# Side-chain replacements in a minibinder against a Haematospirillum isochorismatase-like domain-containing protein

Target sequence: MRAQVQDSVLFIIDVQEGRCPVVDNPRKVIFNCARLLRGASIFGIPAIVTELCPDIFGPVMPDLRDLLSDYLPVARRTLSCMADQDKHSVTTQLAGRNVRSVIVGGVEAHVSVLQTVLDLMAADYRVYVVSDACSSRHVDEEQAAMARMQALGCQIVTTEMLLFEWVGTADSPVFRTLVDSLIR

Starting minibinder, 71 residues: MRYRSFAESMSEEELQEFVDWMIERMAKDATPEDFERVAKWLLFFIEDAFDEAERKMFEKMYEKLLELKSQ

Here is the predicted structure of the unmutated complex.
């Protein structure tokens, strides 16, 4: 199933100053998460950025913070973003929206990303994991996490695959903007 | 296949460019408290480094951070 603009939300998980530098190819992760955030803004897709224990690991990387009109990350201490049920939690924000599809990027693929994806799937969301916007400290951990999520029915996509699914047609009024600013 | 750090995949020139890129972003609009926080993370990353290439990468980041702080 292709991703649909009207029922999607974008999750960017834990791309924080105290976590991101130790993953494999952090520039690629930051670059592609930024492309996803810009694409979400172009298409009017809500985005939620998260922080694990920000008192320890600091804020989301500035490349991503600077793309948000209001920097309102969902902070938590649980590995899964779905485990917290408070007023401002991811689960509460999803319940307040018409969401069917969740688009996921961030770190680490085998820890917070994996556990969040498993919980989203258990709650019957259609989950798209953007593999080139995710990473782990070790490539083998990332590869095993992606294979596990795919085997459980998760949609493994790349950033460009996702952006082109959102645009849907070369006749879209935003097609030129997408190609010129996010693809090339 | 053994674990390989990202740092091990880069030439010396690529590594220095990446170090500059990363630290300039983490230090953008940095307060004195931000510099202290980043320094603590870098010292921890150095201590916890997986291999020599990763350790050298974080040591270069720490040196770059101190250079920017002195400006």
């Amino acid at each position: 199933m292709r991703a649909q603009v009207q029922d999607s939300v974008l999750f960017i998980i834990d791309v924080q100053e105290g976590r991101c530098p130790v993953v494999d190819n952090p520039r690629k992760v930051i670059f592609n998460c930024a492309r996803l955030l810009r694409g979400a803004s172009i298409f009017g897709i809500p985005a939620i950025v998260t922080e694990l224990c920000p008192d320890i690991f600091g804020p989301v990387m500035p490349d991503l913070r600077d793309l948000l009109s209001d920097y309102l990350p969902v902070a938590r201490r649980t590995l899964s973003c779905m485990a917290d049920q408070d007023k401002h939690s991811v689960t509460t924000q999803l319940a307040g929206r018409n969401v069917r599809s969740v688009i996921v990027g961030g770190v680490e693929a085998h820890v917070s990303v994996l556990q969040t994806v498993l919980d989203l799937m258990a709650a019957d969301y259609r989950v798209y994991v953007v593999s080139d916007a995710c990473s782990s400290r070790h490539v083998d951990e990332e590869q095993a996490a992606m294979a596990r999520m795919q085997a459980l029915g998760c949609q493994i996509v790349t950033t460009e695959m996702l952006l082109f699914e959102w645009v849907g047609t070369a006749d879209s009024p935003v097609f030129r903007t997408l190609v010129d600013s996010l693809i090339r | 296949m053994r674990y390989r750090s990202f740092a091990e995949s880069m030439s010396e020139e690529e590594l220095q460019e990446f170090v500059d890129w990363m630290i300039e972003r983490m230090a953008k609009d940095a307060t004195p408290e931000d510099f202290e926080r980043v320094a603590k993370w870098l010292l921890f990353f150095i201590e916890d480094a997986f291999d020599e290439a990763e350790r050298k990468m974080f040591e270069k980041m720490y040196e770059k951070l101190l250079e920017l702080k002195s400006q």

The site on the target included a largely nonpolar patch formed by G18, C20, P21, V22, P26 and I30, together with the stretch from I56 to P62. The target's E17, R27, D63, R65 and R137 supplied charge, and H138 lay next to R137 in a loop. All structures and binding outcomes here came from prediction, and none was measured.

Each design was made from, and compared with, the best one so far, called the reference. Replaced positions are always the binder's.

## F to D at position 45 and F to Y at position 58

In the starting binder, F45 in helix 2 and F58 in helix 3 both rested on target P21 and V22, and F45 also met target G18. Replacing them with D and Y was expected to lower affinity sharply. No reliable bound structure emerged. A carboxylate on this nonpolar patch was probably costly, though the two effects were not separated.

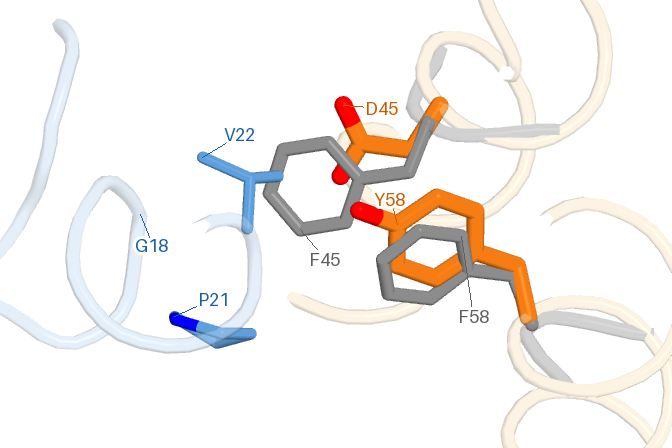
D45 and Y58 overlaid on the reference pose near target G18, P21 and V22, with old side chains gray, new ones orange and target residues blue. These views use one predicted model apiece and draw its polar contacts as dashes; some don't hold up in repeat predictions, and the text doesn't count them.

## Y to K at position 3 and F to E at position 50

Binder loop residues Y3 and F50 both lay against target H138, and Y3 also against D140. As a result of replacing them with K and E, predicted affinity increased, and this design became the reference. K3 only grazed target Q143, whereas E50 formed a salt bridge with target R137 and a hydrogen bond to H138. These contacts suggested that an acid suited this loop, although neither replacement was tried alone.

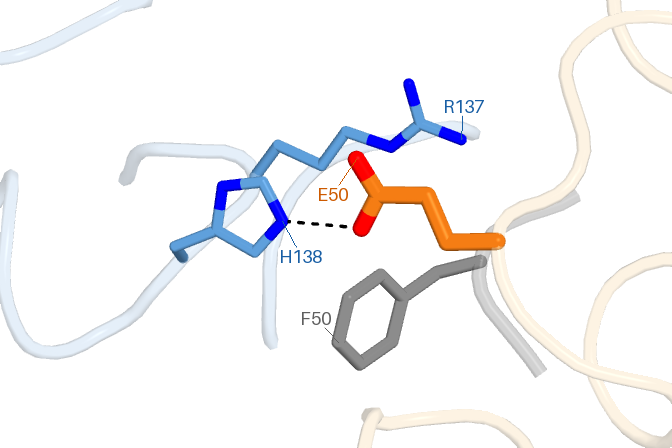
F to E at position 50, with target R137 and H138.

## F to Q at position 18 and R to H at position 37

Binder F18 covered target P26, while binder R37 paired with target E17 and leaned on P59. The computed outcome of introducing Q and H was a large loss of binding. The binder could not be placed with confidence. Histidine, shorter and mostly neutral, probably could not sustain the salt bridge, and Q18 may have added to the loss.

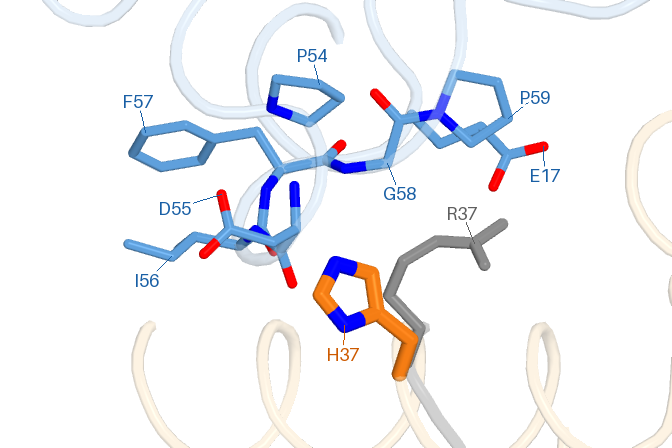
R to H at position 37, overlaid on the reference pose near target E17 and P54 to P59.

## K to R at position 3 and R to L at position 37

Binder K3 had only brushed target Q143, while R37 engaged target E17 and P59. Replacing them with R and L was expected to lower affinity greatly. The model again gave no dependable pose. Because the change at position 3 was conservative and peripheral, losing the charge at 37 seemed the likelier cause.

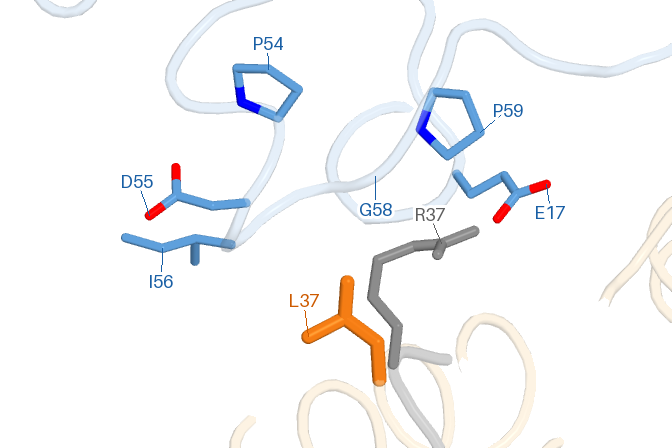
R to L at position 37, overlaid on the reference pose near target E17, I56, G58 and P59.

## F to L at position 6

Binder F6, in a loop, lay on target N25 and P26. As a result of its replacement with L, modelled affinity decreased. L6 retained only the P26 contact, and binder R37 now sat near the similarly charged target R65. The smaller side chain probably covered this surface less well.

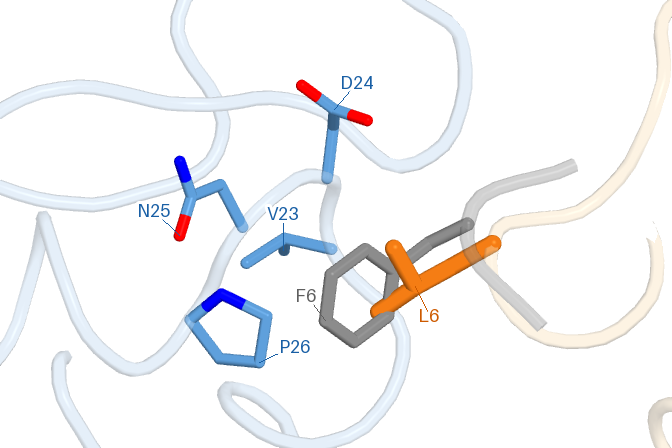
F to L at position 6, with target V23, D24, N25 and P26.

## M to T at position 22 and E to Q at position 50

Binder M22 in helix 1 touched target P21 and P26, and binder E50 engaged target R137 and H138. The predicted outcome of introducing T and Q was a large loss of binding. No trustworthy complex was obtained. Threonine offers less nonpolar reach and glutamine cannot form a salt bridge, so either could have been responsible.

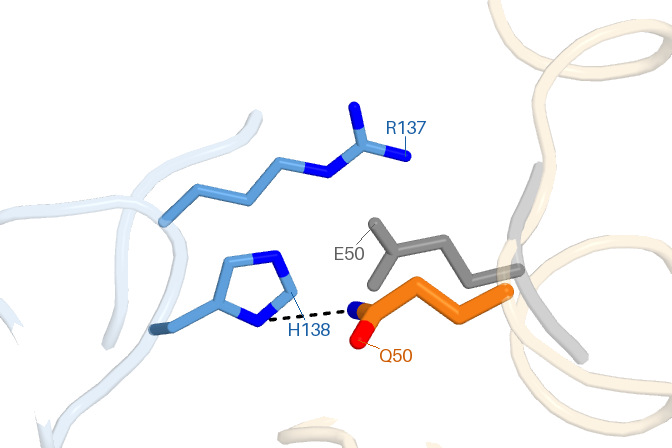
E to Q at position 50, with target R137 and H138.

## K to T at position 3 and W to I at position 21

Binder K3 made marginal contact with target Q143, while W21 in helix 1 spanned target R27 and I30. Replacing them with T and I was expected to lower affinity. T3 had no stable partner and I21 scarcely reached R27, although binder M22 picked up I30. Isoleucine appeared too small to stand in for the broad indole ring.

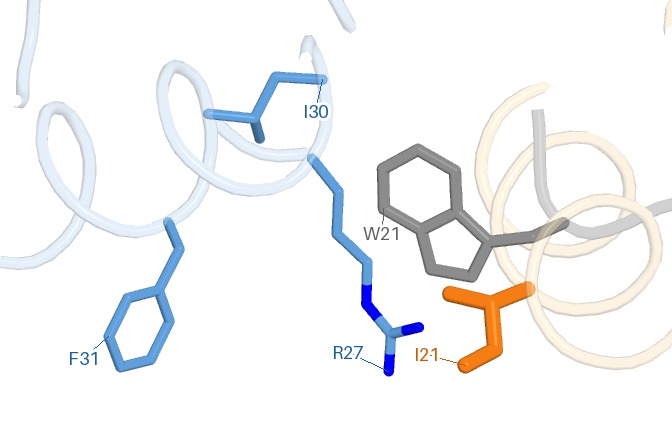
W to I at position 21, with target R27, I30 and F31.

## M to F at position 22

Binder M22 sat against target P21 and P26. As a result of its replacement with F, predicted affinity increased, and the design became the reference. F22 contacted target E17, P21 and M61. Binder M26 gained target P62, while binder D48 lost a backbone hydrogen bond to target R137. The larger, rigid ring probably filled the space between P21 and M61 more completely.

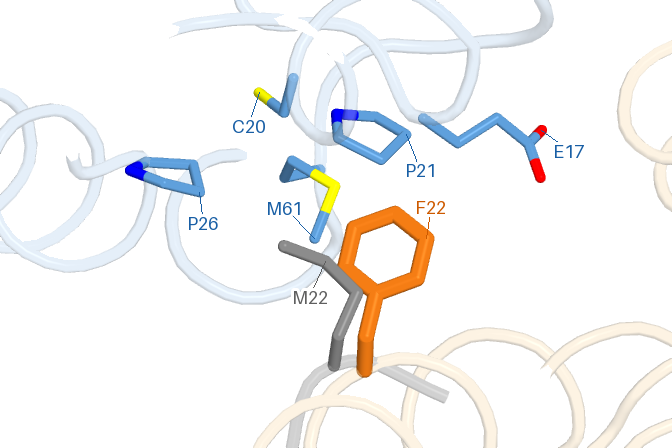
M to F at position 22, with target E17, C20, P21, P26 and M61.

## W to I at position 41

Binder W41 in helix 2 lay across target E17, G18 and P21. The computed outcome of replacing it with I was a gain in binding, and I41 was carried forward. It kept the contacts with target E17 and G18, while binder F45 settled onto P21 and binder F22 left target E17. Removing bulk may have let neighboring side chains fit better, despite binder R37 approaching target R65.

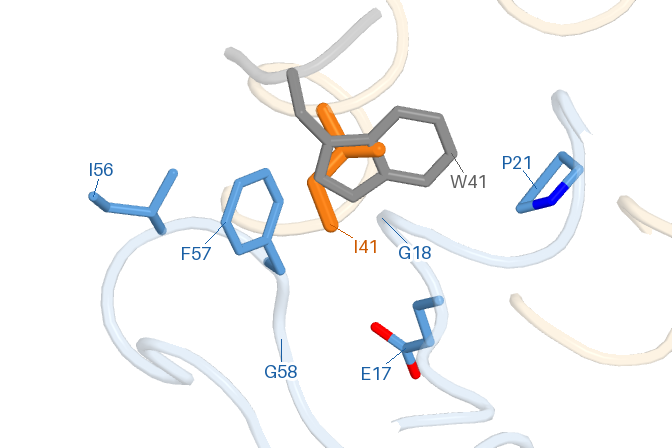
W to I at position 41, with target E17, G18, P21 and I56 to G58.

## F to Y at position 45 and E to R at position 50

Binder F45 covered target G18, P21 and V22, and binder E50 bonded with target R137 and H138. Replacing them with Y and R was expected to lower affinity severely. Y45 hydrogen-bonded to the G18 backbone but left P21. R50 still bonded to H138 but placed a positive charge beside R137. Repulsion in place of a salt bridge was a plausible cause, perhaps compounded by poorer packing at 45.

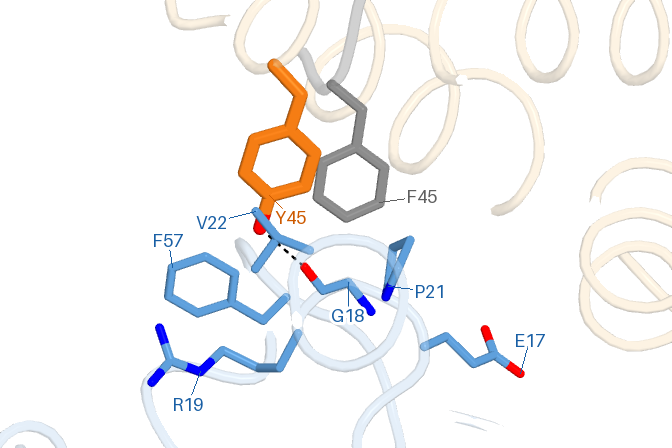
F to Y at position 45, with target G18, P21, V22 and their neighbors.

## R to K at position 4

Binder R4, in a loop, had no lasting contact with the target. After its replacement with K, predicted affinity held, and the reference kept R4. K4 likewise found no partner, as might be expected of a charge-preserving change outside the interface.

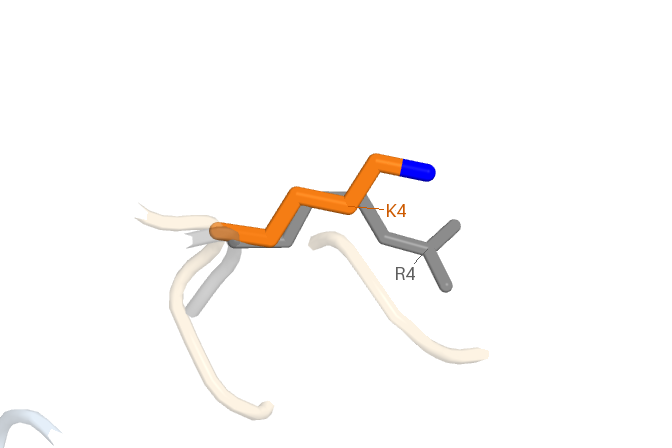
R to K at position 4, with no target residue close enough to be drawn.

## E to S at position 17

The binder's E17, in helix 1, formed a salt bridge with target R27. The predicted outcome of replacing it with S was a large loss of binding. The bound arrangement became uncertain. This single replacement suggested that the charge pair helped to anchor helix 1, although serine's weaker helix preference may also have mattered.

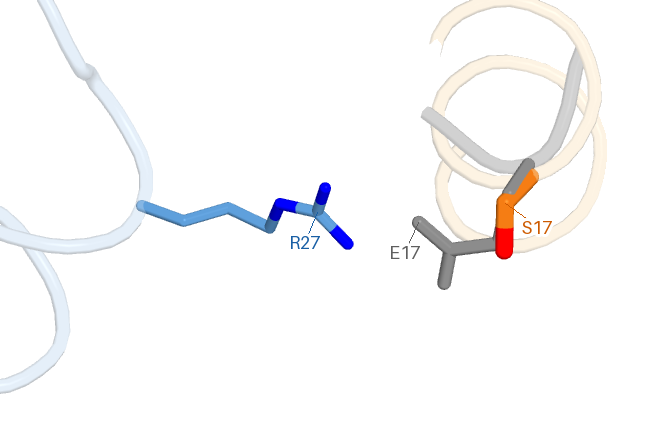
E to S at position 17, overlaid on the reference pose near target R27.

## W to D at position 21 and A to E at position 49

Binder W21 rested on target R27 and I30, while binder A49 just reached target R137. Replacing them with D and E was expected to lower affinity greatly. No convincing pose resulted. Both acids were introduced near target arginines, but any attraction apparently failed to make up for the missing ring, consistent with the earlier I21 design.

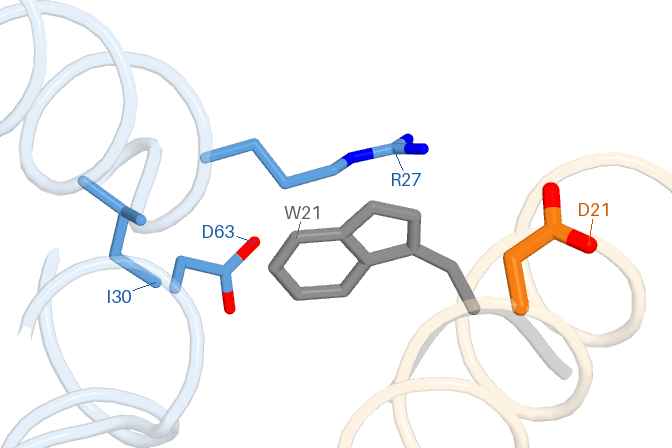
W to D at position 21, overlaid on the reference pose near target R27, I30 and D63.

## F to H at position 44 and F to L at position 45

In binder helix 2, F44 had no consistent target contact, while F45 covered target G18, P21 and V22. As a result of introducing H and L, computed affinity increased, giving a new reference. H44 reached target I56, L45 touched only G18, and binder I41 traded G18 for target F57. Binder D48 lost its salt bridge with target R137. Together, the replacements may have seated the helix better against I56 and F57.

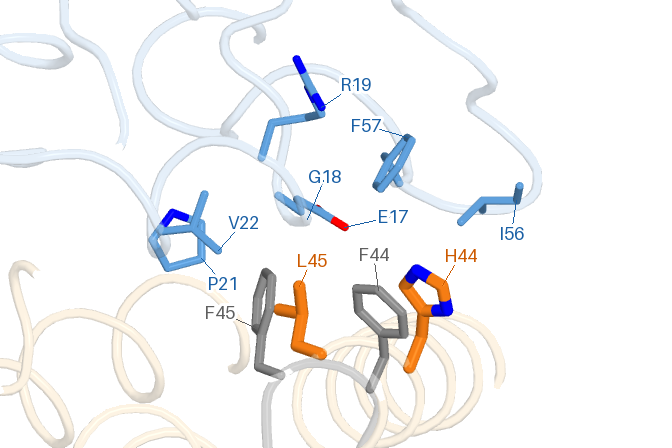
F to H at position 44 and F to L at position 45, with target G18, P21, V22, I56 and F57.

## L to N at position 45

Binder L45 touched target G18. The modelled outcome of replacing it with N was no real change in binding, and L45 was retained. N45 hydrogen-bonded to the G18 backbone, and binder M57 came against target P21. These contacts probably offset the lost leucine packing, indicating that a neutral polar group was acceptable here.

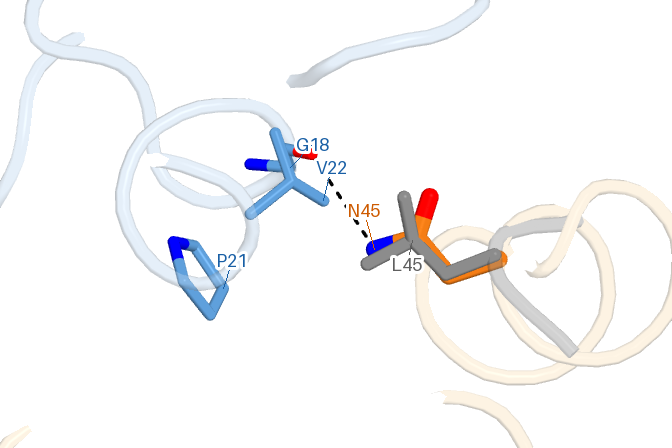
L to N at position 45, with target G18, P21 and V22.

## F to R at position 6 and F to E at position 18

Binder F6 lay along target D24, N25 and P26, and binder F18 against target P26 and R27. Replacing them with R and E was expected to raise affinity, and both were carried forward. R6 kept P26 and hydrogen-bonded to the backbone of target P21 and V23. E18 formed a salt bridge with R27, and binder F22 gained target C20 and P26. Well-matched polar contacts apparently outweighed the aromatic packing, though each replacement's share was unknown.

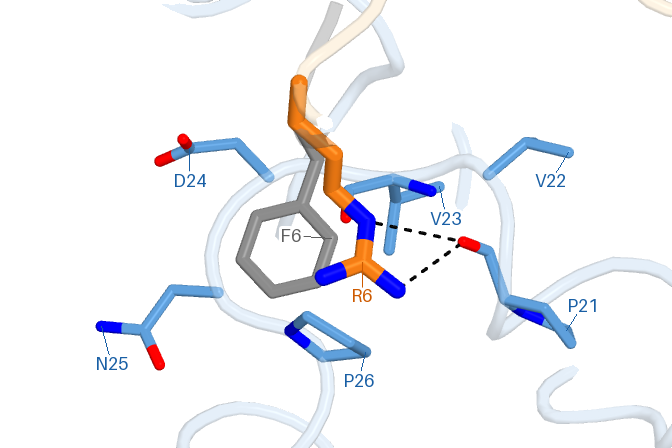
F to R at position 6, with target P21 to P26.

## R to Q at position 4 and F to Y at position 58

Binder R4 now skimmed target H138, and binder F58 sat on target P21 and V22. As a result of introducing Q and Y, predicted affinity decreased. Q4 stayed marginal, while Y58 hardly met P21 and V22. Binder L45 moved from target G18 to P21, and binder I41 lost target G58. The added hydroxyl probably suited this nonpolar patch poorly, although it was not tested alone.

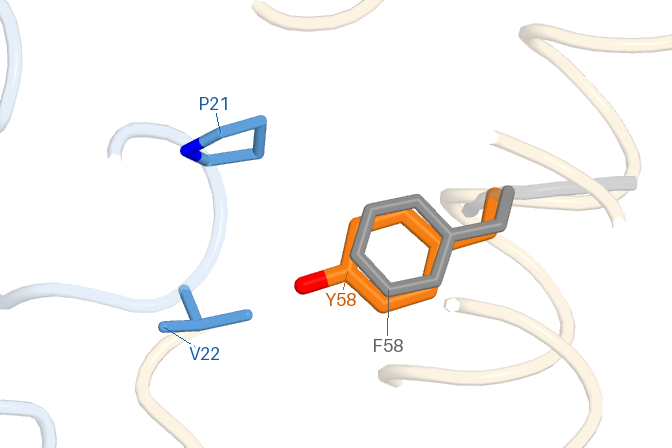
F to Y at position 58, with target P21 and V22.

## F to K at position 22 and I to L at position 41

Binder F22 nestled among target C20, P21, P26 and M61, and binder I41 met target E17, F57 and G58. The predicted outcome of introducing K and L was a large loss of binding. The binder shifted on the target. K22 kept only P21, hydrogen-bonding to its backbone, and L41 touched target G18 and F57. Binder R6 lost its backbone bonds and paired with target D24. A charge in the ring's nonpolar space was the likelier cause, but L41 could have contributed.

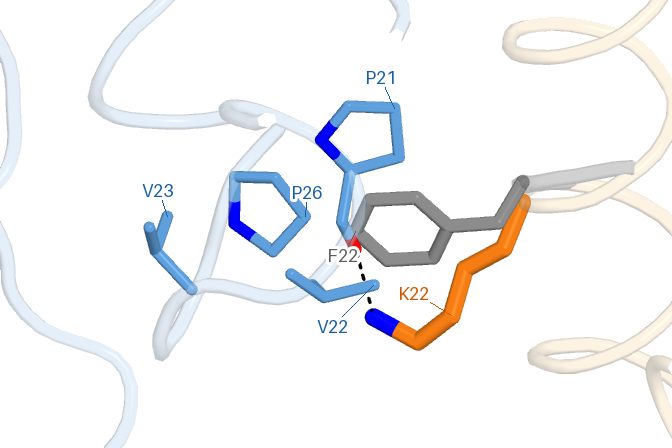
F to K at position 22, with the old binder overlaid on the new pose near target P21, V22, V23 and P26.

## The final design

The best design overall was the reference that introduced R6 and E18. It also carried K3, F22, I41, H44, L45 and E50. Its interface was modelled with confidence, and its predicted binding was far better than that of the starting binder.

Final sequence: MRKRSRAESMSEEELQEEVDWFIERMAKDATPEDFERVAKILLHLIEDAEDEAERKMFEKMYEKLLELKSQ

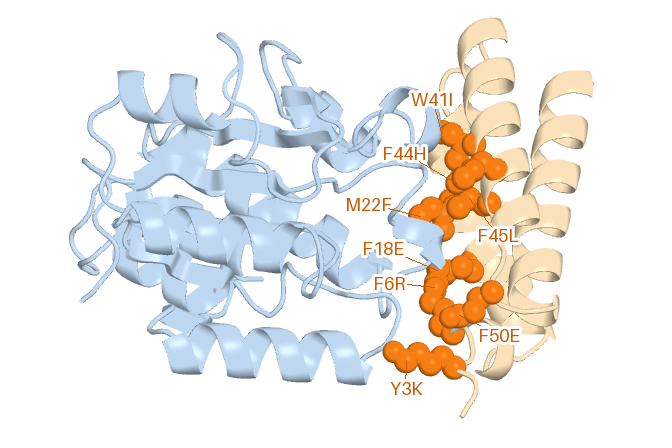
The final complex, with the target pale blue, the binder pale orange and side chains that differ from the start as orange spheres.

## What the predictions favored

The predictions favored a nonpolar center built from binder W21 on target R27 and I30, F22 between target P21 and M61, and F58 on target P21 and V22. Designs with a smaller residue at 21, a polar or charged one at 22, or tyrosine at 58 all fared worse, although each carried a second replacement. Binder helix 2 did better with less bulk: I at 41, and H at 44 together with L or N at 45. Designs containing D or Y at 45 fared poorly, again alongside other replacements.

Around that center, the predictions favored complementary charges. Acids at binder positions 17 and 18 faced target R27; in the final model, E18 held the salt bridge and binder E17 a backbone hydrogen bond. Binder R37 paired with target E17, binder E50 and the unvaried E54 paired with target R137, and binder R6 reached the target backbone at P21 and V23. Every design that removed or reversed the charge of binder E17, R37 or E50 showed a large predicted loss of binding, making these the clearest changes to avoid.